The surface this binder covers is built from helices, loops and strands, and mixes many acidic side chains with a few aromatic and aliphatic ones. It belongs to a DUF1877 family protein from Actinomycetes, possibly a single domain of it, and the binder is a 69-residue minibinder. Every structure and binding outcome here is computed from models of the pair, not measured.

Target: MSTIVEFFVAPGHETAASVVAGGPGRAFESLEYGNFDAEEALIEWEGIVTGRSFGELVDAGVPEAVAEAGDWEGPVVLAVSRALQDALAAADASRLAEIGEAWIRERAADGEVFDHEIVTEILGGLARLARGIGGRGGYRVYCWTA

Starting binder: SPPSTPEDRLREAYRRKLDAFLADLGFDASGLSSKYQDWLLEHFIDFLATGDREAFLEKFDKVKRGEKR

What happens on changing Y to G at position 36, where the tyrosine in the binder's second helix rests against target E40, F54 and V58?

Result: Predicted binding is greatly reduced, and the starting design stays. The model no longer places the binder with confidence. Glycine has no side chain to cover this greasy patch and tends to loosen helices, and either could explain the loss.

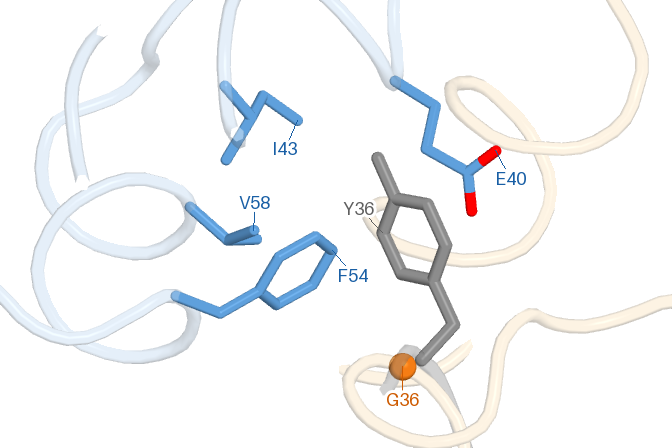
Y to G at position 36 near target E40, I43, F54 and V58, with the old side chain gray, the new one orange and the target's residues blue. Dashes in these pictures mark polar contacts in a single prediction; the description keeps to bonds found in a majority of the models.

What about K to N at position 35? This lysine forms salt bridges with target E44 and E106 and leans on F54, but also lies near the positive R107.

Result: The change scores above the starting design and is carried forward. Asparagine hydrogen bonds to both glutamates and still touches F54, though binder Y36 loses contact with target V58. A neutral amide probably suits this mixed pocket because it satisfies the acids without repelling the arginine.

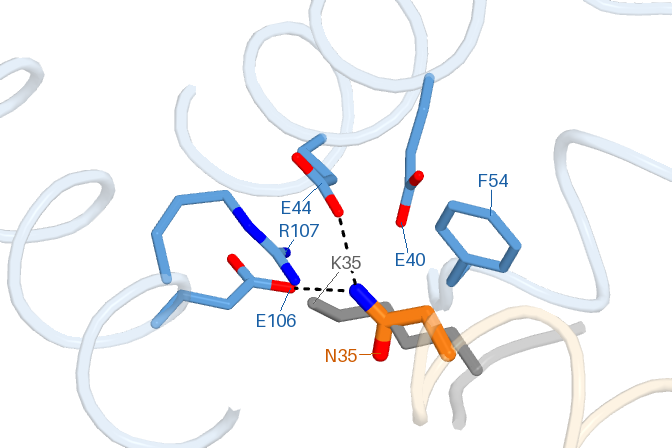
K to N at position 35, with target E40, E44, F54, E106 and R107.

Does E to V at position 67 matter, given that this loop glutamate has no steady contact with the target?

Result: Predicted binding is improved, and the valine is kept. It only grazes target W72, too little to explain the gain. Removing a negative charge near an acidic surface may be what helps.

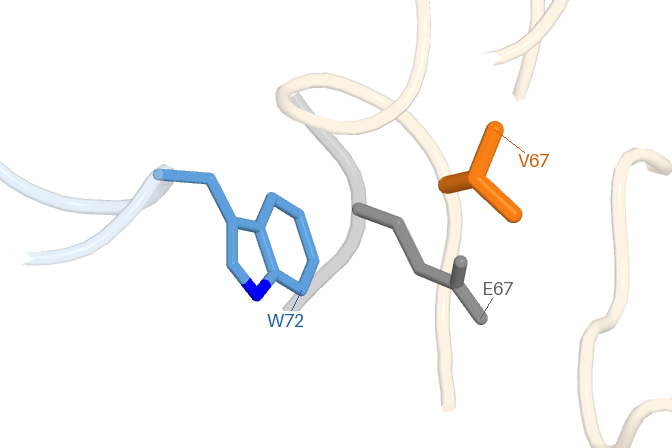
E to V at position 67, beside target W72.

How does R to Y at position 65 fare? This arginine, in the binder's third helix, pairs with target E39 and E68 and lies against W72 and V76.

Result: Predicted binding is essentially unchanged, so the arginine stays. Tyrosine keeps only the W72 contact, which suggests that the exposed salt bridges contribute less than they appear to.

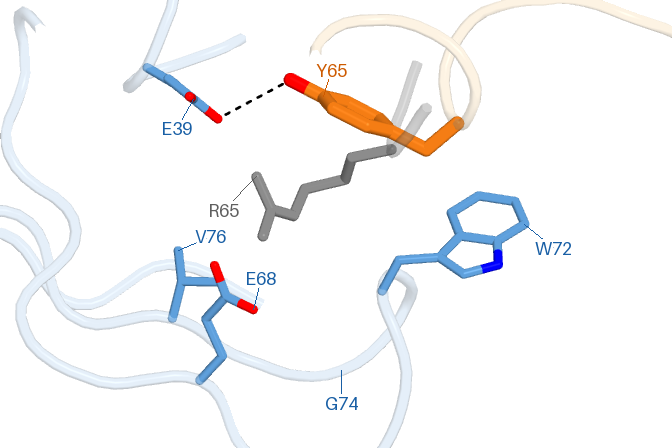
R to Y at position 65, with target E39, E68, W72, G74 and V76.

What follows from combining Y to V at position 36 with G to L at position 66? The tyrosine now touches target E40 and F54, while the glycine makes no lasting contact.

Result: The pair is predicted to be advantageous and joins the best design so far. Binder V36 keeps the F54 contact, and L66 settles against target E39 and E40. Binder K62 and V63 now pack against target V58, and binder R65 against target E39. Hydrogen bonds are lost from binder W39 and H43 to target D59, and from binder K62 to the backbone of target V58. Added packing may outweigh these losses, but neither change can be credited alone.

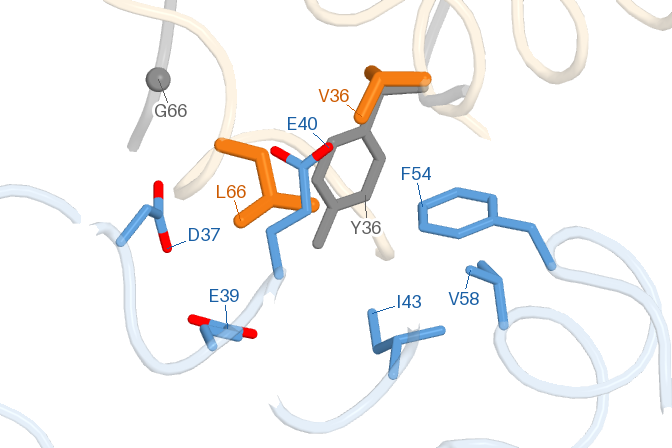
Y to V at position 36 and G to L at position 66, with target D37, E39, E40, I43, F54 and V58.

What does K to L at position 62 do, where the lysine lies against target V58?

Result: It scores far below the best design so far and is dropped. Leucine finds no steady contact. Binder W39 and H43 regain their hydrogen bonds to target D59, but binder V63 leaves target V58, and binder F27 and K64 leave target W72. The loss probably reflects this wider shift more than any local dislike of leucine.

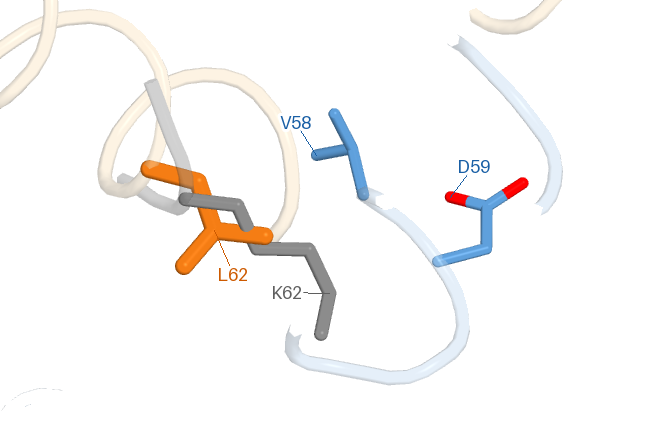
K to L at position 62, near target V58 and D59.

How about R to H at position 69, the binder's terminal residue, which at this stage touches target W72 and E73?

Result: The change is predicted to be tolerated, without gain, and is not kept. Histidine preserves both contacts and adds a hydrogen bond to E73. Such a bond at a flexible, exposed end is probably worth little.

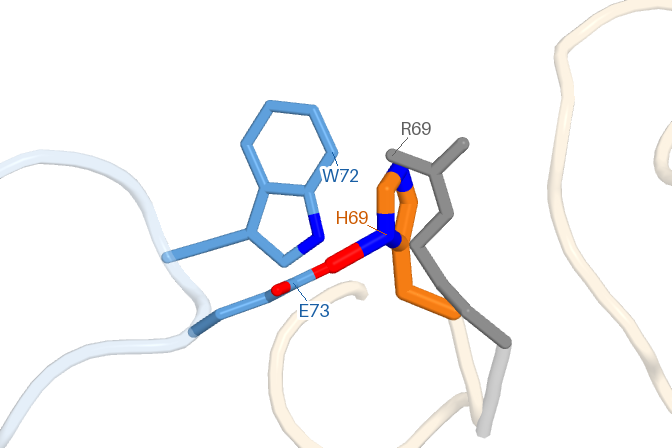
R to H at position 69, with target W72 and E73.

What comes of W to Y at position 39, where the binder's tryptophan covers target G55, V58 and D59?

Result: Predicted binding is improved, and the tyrosine is carried forward. It keeps those contacts, reaches target F54 and hydrogen bonds to D59, while binder K62 also comes to rest on that aspartate. A smaller ring with a hydroxyl seems well matched to a greasy patch with an acidic rim.

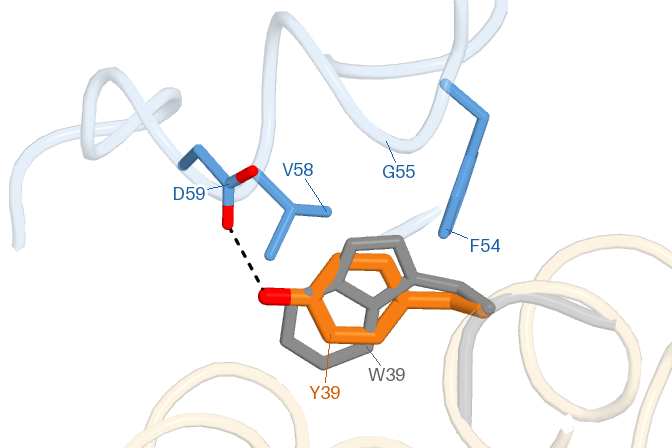
W to Y at position 39, with target F54, G55, V58 and D59.

Does Y to N at position 14 register, in a part of the binder's first helix with no steady target contact?

Result: It scores level with the best design so far and is set aside. Asparagine makes no contact either, so the interface probably does not sense the difference.

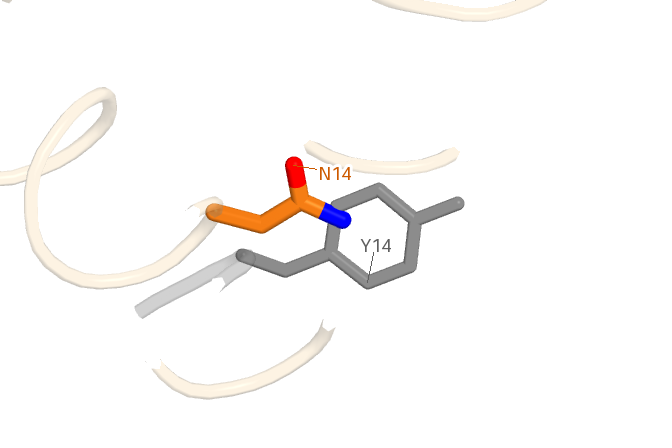
Y to N at position 14, with no target residue close enough to draw.

What does K to L at position 62 do with binder Y39 in place, now that the lysine touches both target V58 and D59?

Result: This time predicted binding is about unchanged, and the lysine stays. Leucine holds on to V58, though not D59. Only position 39 differs from the earlier trial, so its tyrosine may steady the pose enough to absorb a change that was costly alongside tryptophan.

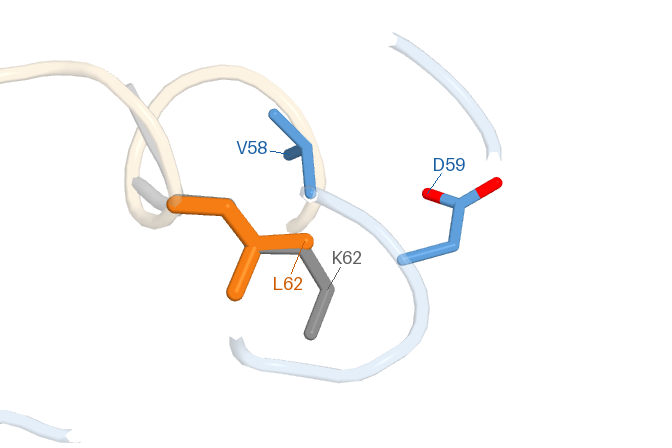
K to L at position 62 in the design with tyrosine at 39, near target V58 and D59.

And D to N at position 38, an aspartate in the second helix that has no regular partner on the target?

Result: The change is predicted to be neutral and is not adopted. Asparagine also finds no partner, so removing a negative charge evidently does not help everywhere.

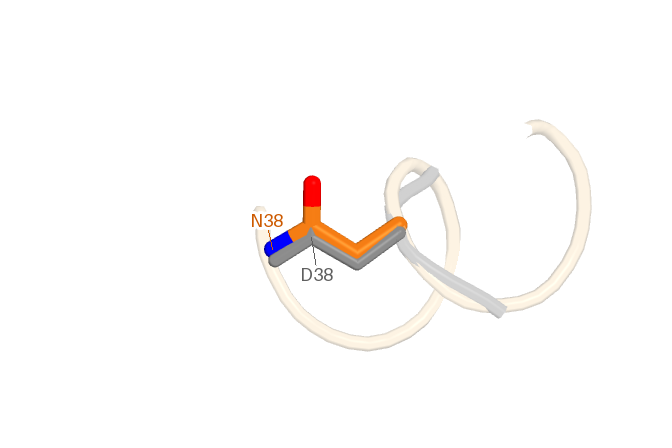
D to N at position 38, with no target residue near enough to show.

What of D to A at position 8, in the first helix and clear of the target?

Result: Predicted binding hardly moves, and the aspartate remains. Alanine suits helices but likewise stays out of the interface.

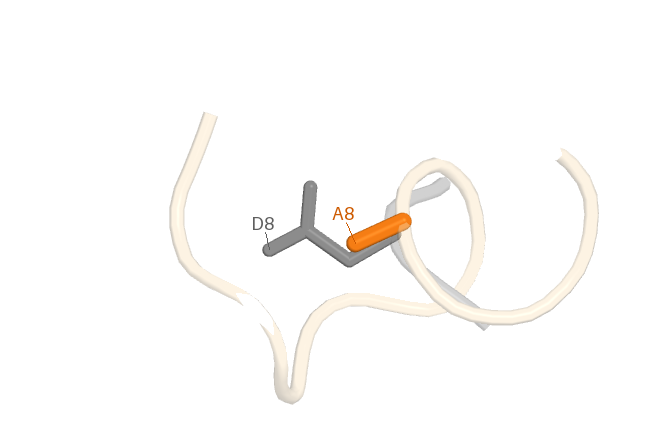
D to A at position 8, with no target residue within drawing range.

Does S to N at position 1 count for anything, where the serine begins the chain without a steady target contact?

Result: It scores about the same as the best design so far, which stands. One small polar residue replaces another, and neither engages the target.

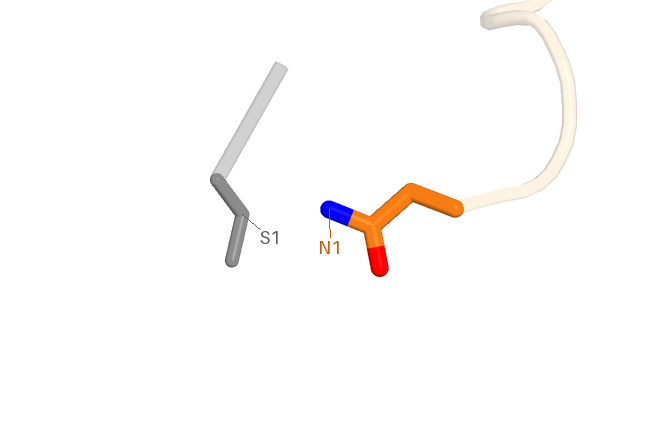
S to N at position 1, with the old binder laid onto the new pose and no target residue close enough to draw.

How does L to H at position 66 turn out, where the leucine nestles against target E39 and E40?

Result: The change is predicted to be severely damaging, so leucine stays. Histidine still touches both glutamates and adds a hydrogen bond to target D37, but binder R65 loses its packing on target E39 and W72. The rigid, polar ring may fit the glutamates' carbon stems less well and displace its neighbor.

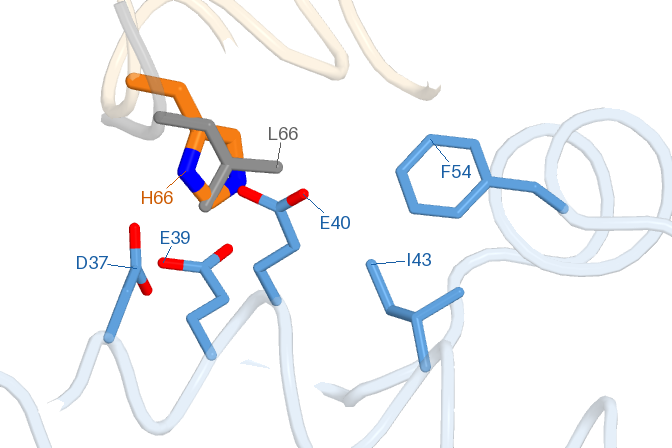
L to H at position 66, with target D37, E39, E40, I43 and F54.

What about S to A at position 30, a loop serine with no lasting hold on the target?

Result: Predicted binding is much the same, and the change is left out. Alanine makes no contact either. Binder Y39 loses its packing against target D59, apparently at little cost.

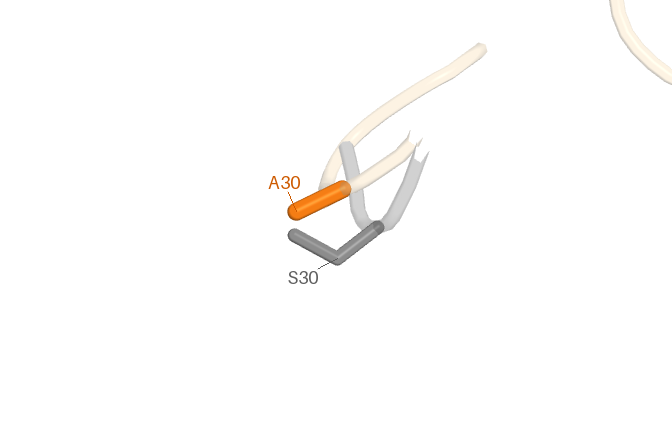
S to A at position 30, with no target residue near enough to draw.

What happens with K to M at position 64 together with R to D at position 69, when both old side chains lie against target W72?

Result: The pair scores far below the best design so far and is discarded. Both W72 contacts vanish, and the new aspartate sits near the negative target D37 and E39. Lost packing and charge repulsion are both plausible causes, and the trial cannot separate the two changes.

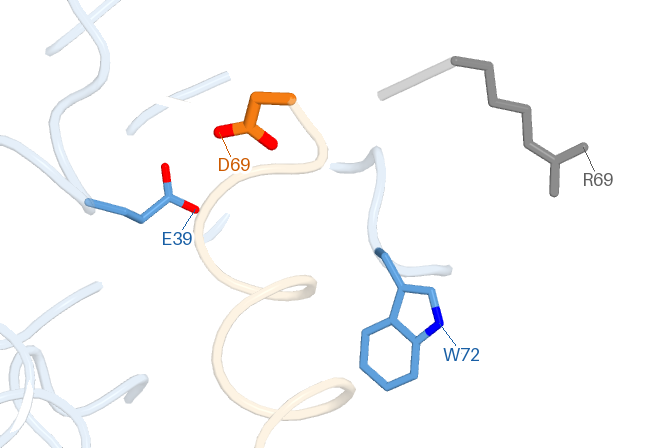
R to D at position 69, with the old binder laid onto the new pose, near target E39 and W72.

What does K to R at position 68 bring, where the binder's loop lysine now lacks a steady target contact?

Result: The change is predicted to be tolerated but offers no advantage, so it is not kept. Arginine preserves the charge and merely brushes target M1, probably too lightly to matter.

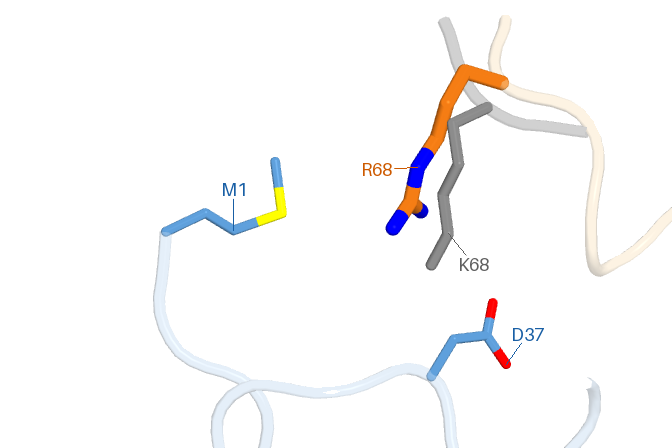
K to R at position 68, with target M1 and D37.

The best design overall carries N35, V36, Y39, L66 and V67. It scores far above the starting design, and its interface is modelled with confidence.

Final binder: SPPSTPEDRLREAYRRKLDAFLADLGFDASGLSSNVQDYLLEHFIDFLATGDREAFLEKFDKVKRLVKR

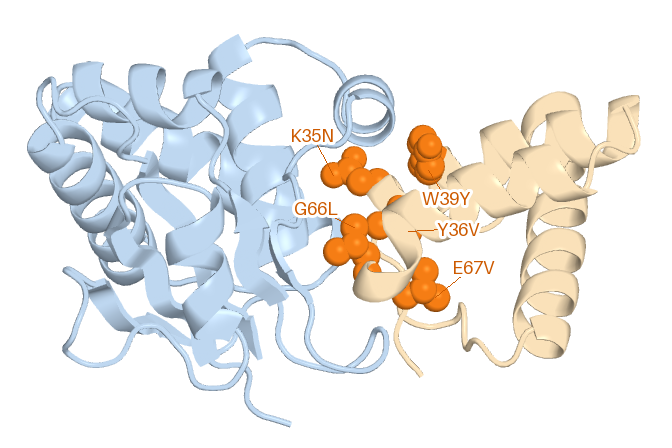
The whole final complex, with the target pale blue, the binder pale orange and the side chains that differ from the start as orange spheres.

What, then, does this target want? The predictions favor covering its F54, G55 and V58 patch with a tyrosine at binder position 39, whose hydroxyl can reach target D59, and a hydrophobic side chain at position 36. At position 35 they favor a neutral hydrogen bonder over lysine, between target E44, E106 and R107. They favor leucine over histidine at position 66, against target E39 and E40, and valine over glutamate at position 67.

Around this core, binder S33 and S34 hydrogen bond to target E40 and D110 respectively, and binder K59 pairs with target D59. Binder K62 and V63 cover target V58, while binder F27, K64, R65 and R69 gather around target W72.

The predictions argue against glycine at position 36, and against giving up W72 packing while bringing an acid near target D37 and E39. Lysine is the safer choice at position 62, since leucine's effect there depends on its surroundings. An extra hydrogen bond does not by itself ensure better predicted binding, and the changes tried away from the interface offer little.